The target is a bacterial ACT domain-containing protein, with this sequence: MPRGNMIFFTNDDKPGVIGGIGTVLGKCNVNIAGMHLGRERQGGRALALLLVDDPVRTEVIEQVRKLANILSAKVVRV

The starting antibody Fv, its heavy chain (HC) and light chain (LC) each numbered sequentially: VH: EVQLQQSGPELVKPGASVKISCKASGYTFTSYSINWVKQSHGKNLEWIGLIYPSNGDTRYNQKFKGKATLTVDKSSRTAYMELLSLTSEDSAVYYCARLNDKTLIIDVWGAGTTVTVSS VL: DIQMTQTTSSLSASLGDRVTISCRASQDIDDELHWYQQKPDGTVNLLIFYVVFLQSGVPSRFSGSGSGTDYSLTISNLEQEDIATYFCQQINSDPTTFGGGTKLEIK

Computed backbone of the complex, before any changes:
């Protein structure tokens, strides 16, 4: 059975994106255990991997996808 | 220090079997899967399969079903791969490598075991 | 199976150069791509996971980019220790598959 404890998302490199993600996850009672933040290169898209304590529910990923400046979001499957 | 120590080189005859080992140290053996990778001609990498030490569950690349059998011994913290009915096409370097099941990344590789099937 | 193609099998470059190694997937792999370095003695190390993230201990002169089917590994300010063969790997679909490798030599 695939596990879903990691969220991968891409975003426009704008202020407040990570804060927005944190707010959604907090409201959904999802604890962030770890984070990798990256940028493809100058002028490229931004990427993030979030490791979370519990398997990610569908409604959580749908809320992340609704945030401003999120280009894509998925749960990384095992 | 995380290490995967692989058994030494094997010279075997066509039609025979060989069993190679991969001993883990420096981490909780039952918390990561062990993957096996074949490297042919010093270049081509092919994933053979994986085993979860916690319960012995396996997943195989369909290409290697019937060729390779993966097992573990939890008490010795050792994974094994047996290759059956050897031919010259099985001559390769075989790596074991562990998968971090939280990130789905192979992060530590063994040094490789060379298997040579004599013609 | 997803085929991973590294069209350049071998590269020669000078110390201090910037080199780019390409990797193409036969279908969209949704950023599920890793890069590995294999030293001449056979030692294999993870360099980059999920396109852009450097494994701990990997120098910042390594970087990755790409999306969809086309991905790249860039090494800036090439050093002697970078002599190696570089492989991409997709983890989007079973079985996971590797590119054919790009051997980097210092001239």

Nothing was tested at the bench, so all structures and effects on binding are computed predictions.

Trial 1 combined HC Leu104→Trp with LC Phe53→Glu and ranked far worse than the starting design. HC Leu104, in CDR-H3, had rested on target Val76 and Val78, while LC Phe53, in CDR-L2, had covered target His36, Leu37, Leu47, Ala48 and Leu49. The variant had no reliable placement on the target. A charge on that largely nonpolar patch was probably costly, though the bulky tryptophan could also have been responsible.

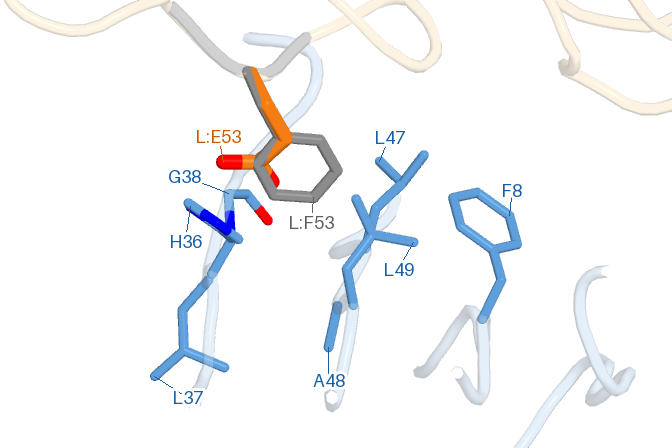
LC Phe53→Glu, laid onto the earlier pose near target His36, Leu47 and Leu49, with the old side chain gray, the new one orange and target residues blue. Only one of the repeated predictions is pictured each time, with dashes for its possible hydrogen bonds; only those that persist from model to model count as bonds in the text.

Trial 2 made two CDR-L2 swaps, LC Tyr50→Trp and LC Val52→Trp, and was a much poorer predicted binder. The tyrosine had lain against target Met6, Phe8, Leu49 and Val76, and the valine against target Glu40 and Leu47. No dependable complex emerged, perhaps because two large indole rings could not fit where the loop already met the target's strands.

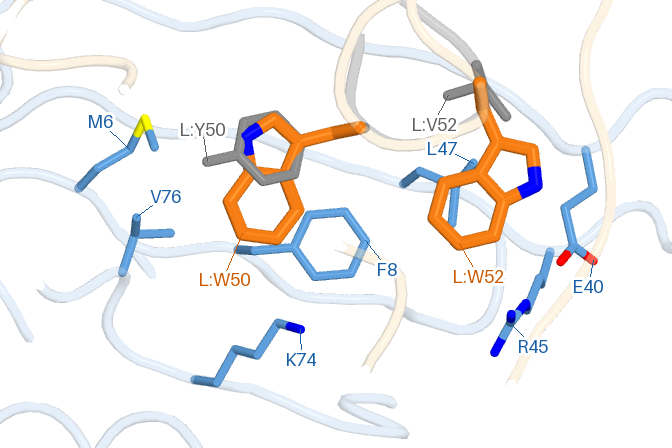
LC Tyr50→Trp and Val52→Trp near target Met6, Phe8, Glu40 and Leu47.

In trial 3, HC Asp101→Ser with LC Glu32→Phe scored far below the parent sequence, still the starting design. HC Asp101 had only grazed target Arg3 and Val78, but LC Glu32, in CDR-L1, had formed a salt bridge with target Lys74. Phenylalanine cannot pair with a charge, making it the likelier reason that the binding mode became uncertain, although neither swap was isolated.

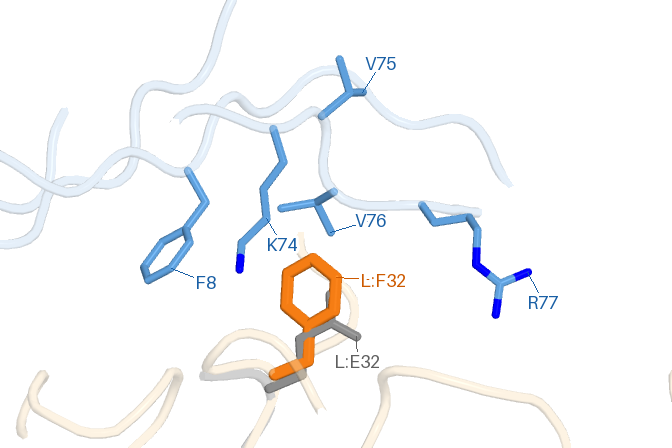
LC Glu32→Phe near target Phe8, Lys74 and Val76.

Trial 4 paired HC Leu104→Pro with LC Tyr50→Phe and ranked better. Proline kept the leucine's contacts with target Val76 and Val78. Phenylalanine stayed on target Phe8, Leu49 and Val76, but no longer packed against Met6. Proline may have stiffened CDR-H3, and dropping the tyrosine hydroxyl may have suited the oily surroundings; their shares could not be separated. Both swaps entered the parent sequence.

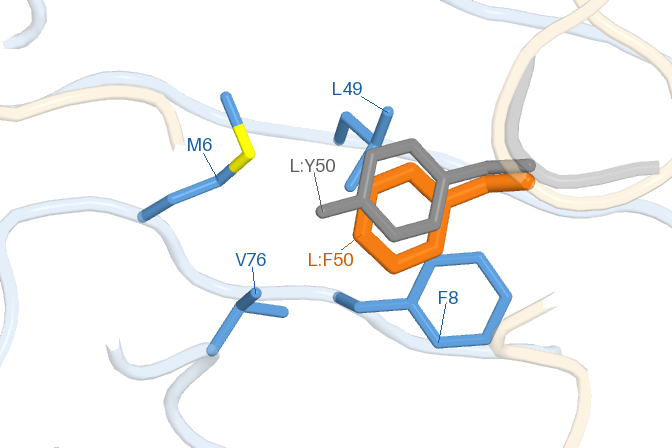
LC Tyr50→Phe among target Met6, Phe8, Leu49 and Val76.

Trial 5 introduced HC Arg59→Leu, HC Thr103→Ile and LC Phe50→Leu, and was predicted to bind far worse. HC Arg59, in CDR-H2, had hydrogen-bonded to the backbone of target Val78, and HC Thr103 had touched target Met6 and Leu51. Leucine could supply neither the arginine's bond nor the flat ring that LC Phe50 had set against target Phe8, Leu49 and Val76. With no trustworthy pose, the damage could not be assigned to one swap.

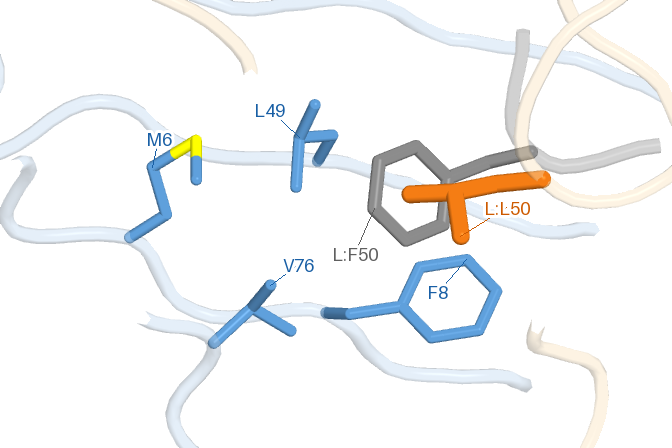
LC Phe50→Leu near target Phe8, Leu49 and Val76.

With HC Leu99→His, LC Phe49→Leu and LC Val52→Pro, trial 6 ranked much lower. HC Leu99 had merely brushed target Val78, whereas the framework residue LC Phe49 had packed against target His36 and Leu49, and LC Val52 against target Glu40 and Leu47. The variant could not be placed with confidence. Removing a ring and constraining the CDR-L2 backbone might each have disturbed the fit.

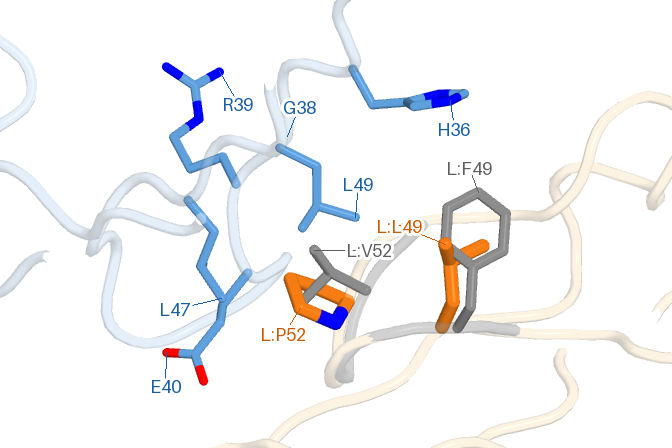
LC Val52→Pro and Phe49→Leu, laid onto the earlier pose near target His36, Glu40, Leu47 and Leu49.

Trial 7 carried HC Asp101→Tyr, LC Asp31→Glu and LC Phe53→Tyr, and scored far below the parent sequence. HC Asp101 had made little contact, while LC Asp31 had touched target Phe8 and formed a salt bridge with target Arg45. LC Phe53 had sat against target residues 36–38 and 47–49. The two LC swaps added only a methylene and a hydroxyl, yet no clear binding mode remained. Either could have upset a close fit, as could the much larger HC side chain.

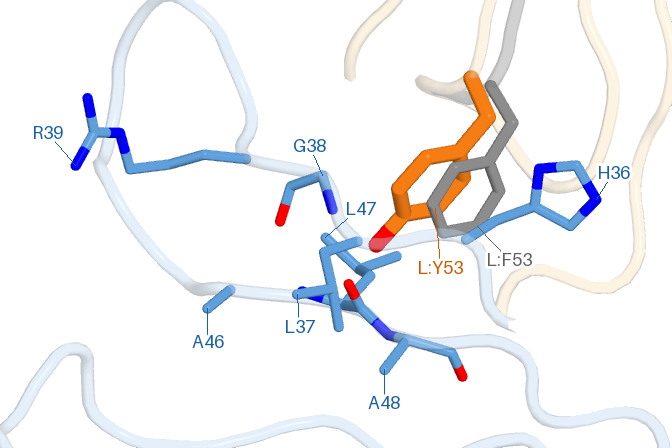
LC Phe53→Tyr, laid onto the earlier pose near target His36, Leu37, Gly38 and Leu47.

Trial 8 made the single swap LC Phe53→Arg, which gave a far poorer predicted binder. The ring had spanned the target strands carrying His36 and Leu49, and with arginine in its place the pose became unreliable. Together with trial 1, this suggested that the patch accepted neither sign of charge, presumably because burying a charged group means stripping away its water.

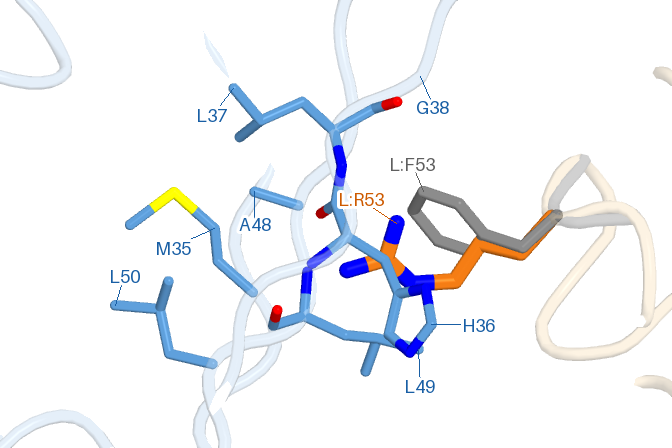
LC Phe53→Arg, laid onto the earlier pose near target His36, Leu37, Gly38 and Leu49.

In trial 9, HC Thr103→Leu alone was predicted to bind better. Threonine had contacted target Met6 and Leu51; leucine kept Leu51 and exchanged Met6 for Leu49. Nearby, HC Pro104 gained target Met6 and lost Val76, while LC Val52 picked up target Gly38. A longer, wholly nonpolar side chain probably suited this leucine-rich surface. Isoleucine had been tried here in trial 5, but the accompanying swaps obscured its effect. HC Leu103 was carried forward.

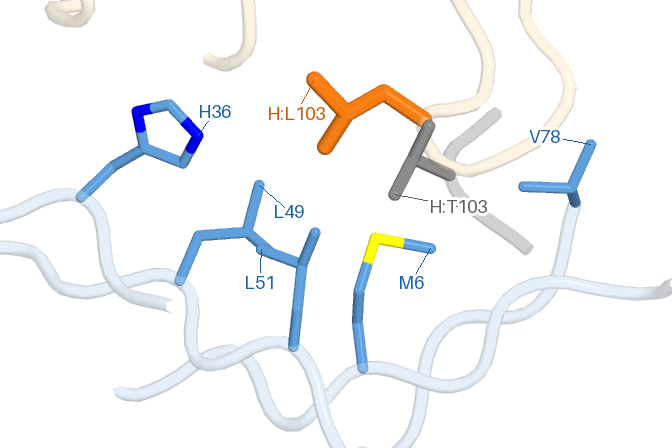
HC Thr103→Leu near target Met6, Leu49 and Leu51.

Trial 10, HC Ser33→Ala, ranked about level with the parent sequence. Neither residue at this CDR-H1 position made lasting contact with the target, so removing the hydroxyl apparently mattered little. The serine was retained.

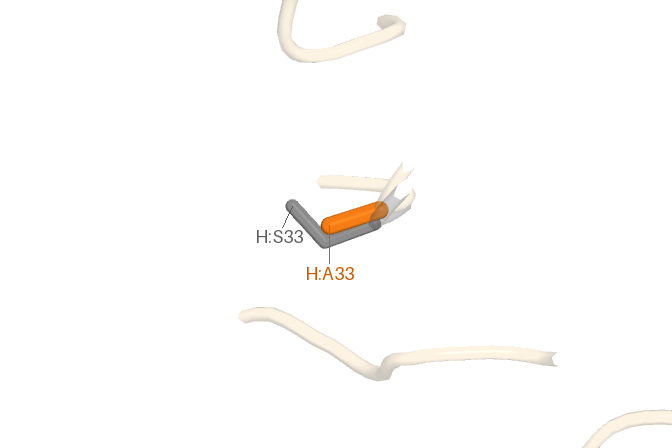
HC Ser33→Ala, with no target residue close enough to be drawn.

Trial 11 brought together HC Tyr52→Asp, HC Asp101→Gly and LC Glu32→Asp, and ranked worse. HC Tyr52, in CDR-H2, had packed against target Met1 and Arg3, contacts that the small aspartate did not maintain. HC position 101 remained at the fringe of the interface. LC Asp32 preserved the salt bridge to target Lys74 but not the glutamate's packing against it. Elsewhere, HC Leu103 lost target Leu51 and HC Pro104 regained target Val76. Reduced packing was a plausible cause, though no single swap could be blamed.

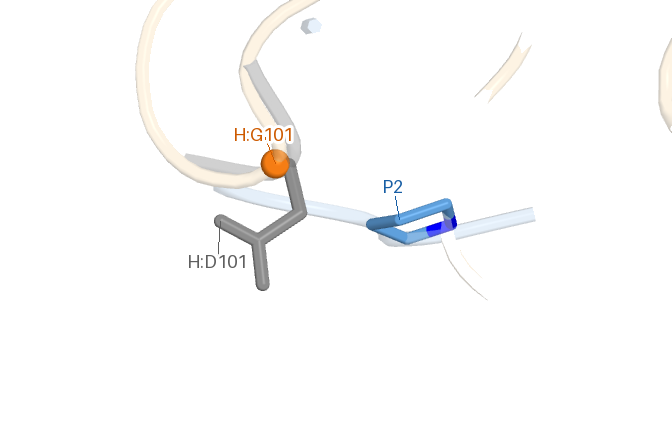
HC Asp101→Gly near target Pro2.

Trial 12 combined two swaps already seen, HC Ser33→Ala and LC Glu32→Asp, and scored far below the parent sequence. The serine had no regular partner, the glutamate had paired with target Lys74, and the variant yielded no credible pose. Because the alanine had been neutral alone, suspicion fell on the shortened acid. Yet that acid had reached the lysine in trial 11, so the contacts did not explain so large a drop.

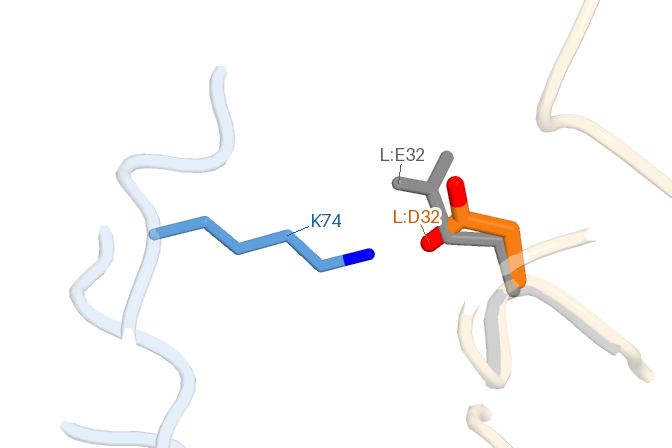
LC Glu32→Asp, laid onto the earlier pose near target Lys74.

Trial 13 isolated HC Asp101→Gly, which was predicted to bind worse. Aspartate had lightly touched target Arg3, Gly4 and Val78, and glycine only skimmed Arg3. HC Ser31 gained a backbone hydrogen bond to target Arg3, while LC Val52 lost target Gly38. These small shifts offered no clear explanation. Glycine may have loosened CDR-H3, which could also have contributed in trial 11.

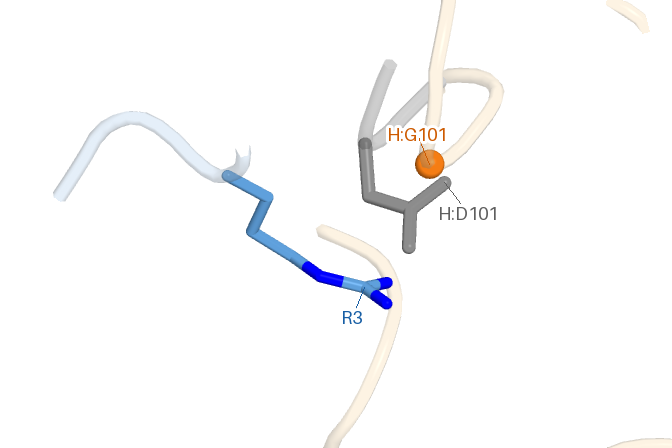
HC Asp101→Gly near target Arg3.

In trial 14, HC Ser31→Asp, LC Asp31→His and LC Glu32→Asp together ranked higher. LC His31 replaced the salt bridge to target Arg45 with a hydrogen bond, kept target Phe8 and added packing against target Leu47. Its ring, both flat and polar, seemed suited to this mixed site. LC Asp32 held the salt bridge to target Lys74, while HC Asp31 made only glancing contact with target Met1 and Pro2.

Elsewhere, HC Asp101 gained a backbone-to-backbone hydrogen bond with target Arg3, HC Pro104 recovered target Val76, and LC Val52 lost target Gly38. No swap could be credited alone, and the contrast with trial 12 suggested that the effect of LC Asp32 depended on the surrounding sequence. All three joined the parent sequence.

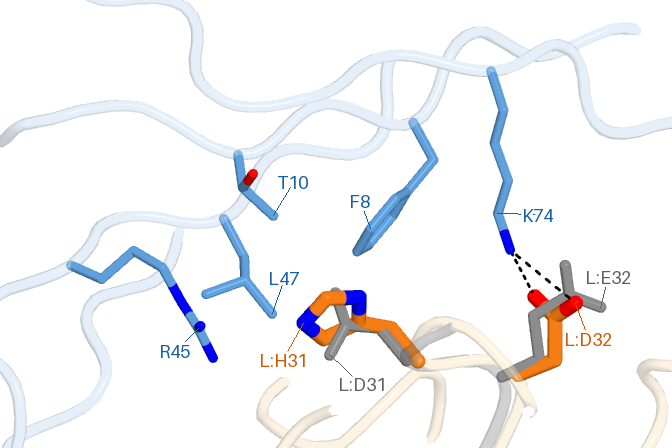
LC Asp31→His and Glu32→Asp near target Phe8, Arg45, Leu47 and Lys74.

Trial 15 paired HC Tyr32→Pro with HC Pro104→Leu and ranked far lower. The faint contact between HC position 32 and target Pro2 disappeared, and the restored leucine touched target Met6 and Val78 but missed Val76. LC Phe50 traded target Phe8 for Met6, LC Ser65 left target Glu40, and HC Asp101 lost its bond to target Arg3. Such scattered changes suggested that the whole Fv had shifted, possibly because moving proline out of one loop and into another reshaped both.

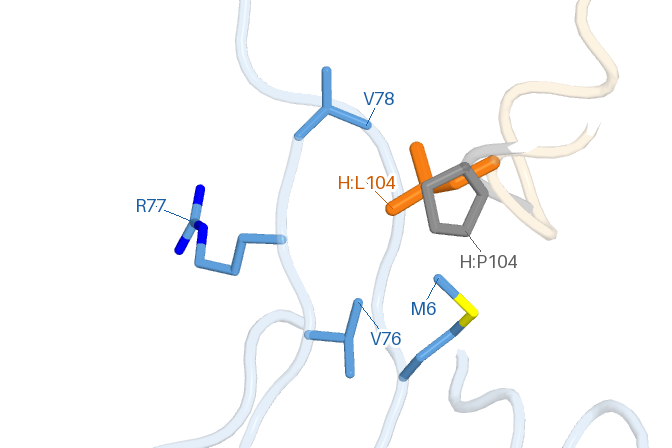
HC Pro104→Leu near target Met6, Val76 and Val78.

Trial 16, with LC Phe49→Asn and LC Val52→Gln, was a much poorer predicted binder. The phenylalanine had covered target His36 and Leu49, and the valine target Leu47. With polar amides in both places, no convincing complex formed in the prediction, consistent with these leucines needing nonpolar partners.

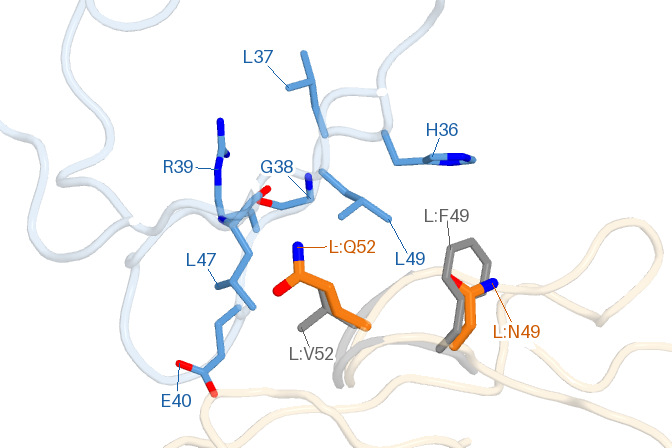
LC Val52→Gln and Phe49→Asn, laid onto the earlier pose near target His36, Leu47 and Leu49.

In trial 17, LC Phe53→Tyr on its own ranked far worse. Phenylalanine had fitted against target His36, Leu37, Leu47, Ala48 and Leu49, and one added hydroxyl left the pose uncertain. The site probably lacked room or a hydrogen-bond partner for that group. This swap might therefore have been enough to account for trial 7.

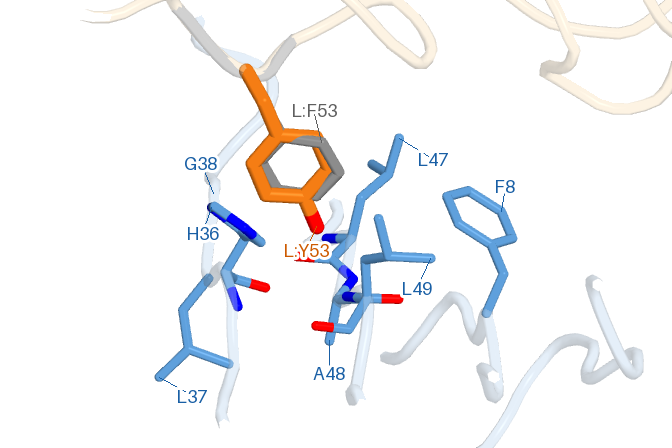
LC Phe53→Tyr, laid onto the earlier pose near target His36, Leu37, Leu47 and Leu49.

Trial 18 made the swaps HC Ser54→Ala and LC Phe49→Tyr, and scored below the parent sequence. HC position 54 lost a marginal contact with target Met1, and the tyrosine only grazed target His36 and Leu49, where phenylalanine had packed. HC Leu99 gained packing on target Val78, but HC Asp101 lost its bond to target Arg3. The hydroxyl may have pushed the ring away, though the alanine could not be excluded as a cause.

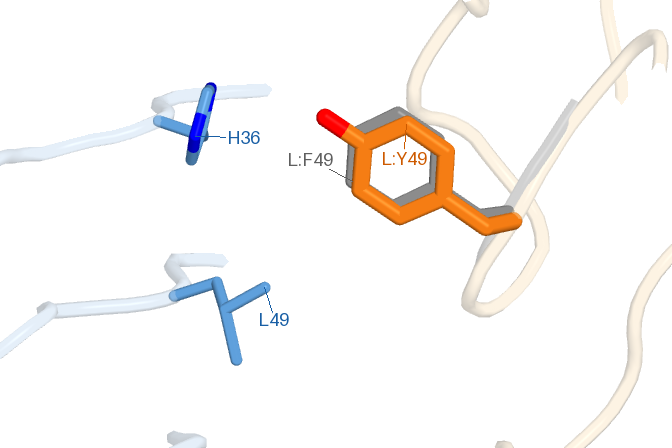
LC Phe49→Tyr near target His36 and Leu49.

The best design was thus that of trial 14, which ranked far above the start and had a confidently predicted interface. It carried HC Ser31→Asp, Thr103→Leu and Leu104→Pro, with LC Asp31→His, Glu32→Asp and Tyr50→Phe.

Its sequence was: VH: EVQLQQSGPELVKPGASVKISCKASGYTFTDYSINWVKQSHGKNLEWIGLIYPSNGDTRYNQKFKGKATLTVDKSSRTAYMELLSLTSEDSAVYYCARLNDKLPIIDVWGAGTTVTVSS VL: DIQMTQTTSSLSASLGDRVTISCRASQDIDHDLHWYQQKPDGTVNLLIFFVVFLQSGVPSRFSGSGSGTDYSLTISNLEQEDIATYFCQQINSDPTTFGGGTKLEIK

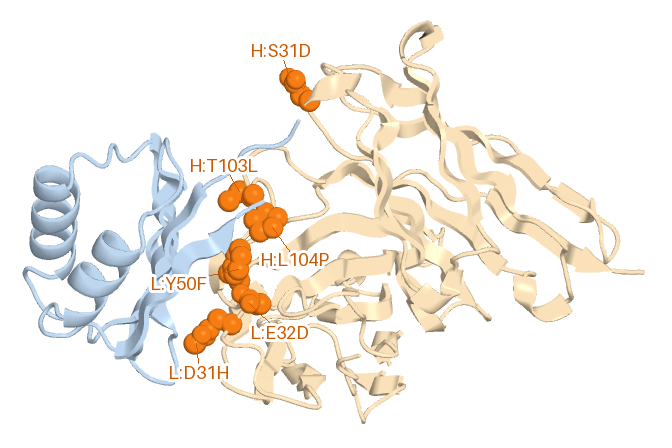
The final complex, with the target pale blue, the binder pale orange and the side chains that differ from the start shown as orange spheres.

Against this target, the predictions favored close nonpolar packing across the strands. Phenylalanine at LC 49, 50 and 53 and a compact valine at LC 52 covered target Phe8, His36, Leu47 and Leu49, with LC 53 showing the clearest need for a plain aromatic ring. In CDR-H3, leucine at HC 103 was preferred against target Leu51, and the higher-ranking designs had proline at HC 104, finally resting on target Met6, Val76 and Val78.

Around this core, the favored design set aspartates at LC 30 and 32 against target Lys74, and histidine at LC 31 against target Phe8, Arg45 and Leu47. The backbone of LC Gly66 bonded to target Glu40 and Arg45, while HC Thr30, Tyr52 and Asp101 held the target's N-terminal residues. LC Asp30, LC Gly66 and HC Thr30 were never varied, so their importance was untested.

The predictions argued most directly against arginine or tyrosine at LC 53 and glycine at HC 101. On the weaker evidence of combined swaps, they also disfavored tryptophans in CDR-L2, polar groups at LC 49 and 52, proline at LC 52 or HC 32, and removal of the acid at LC 32.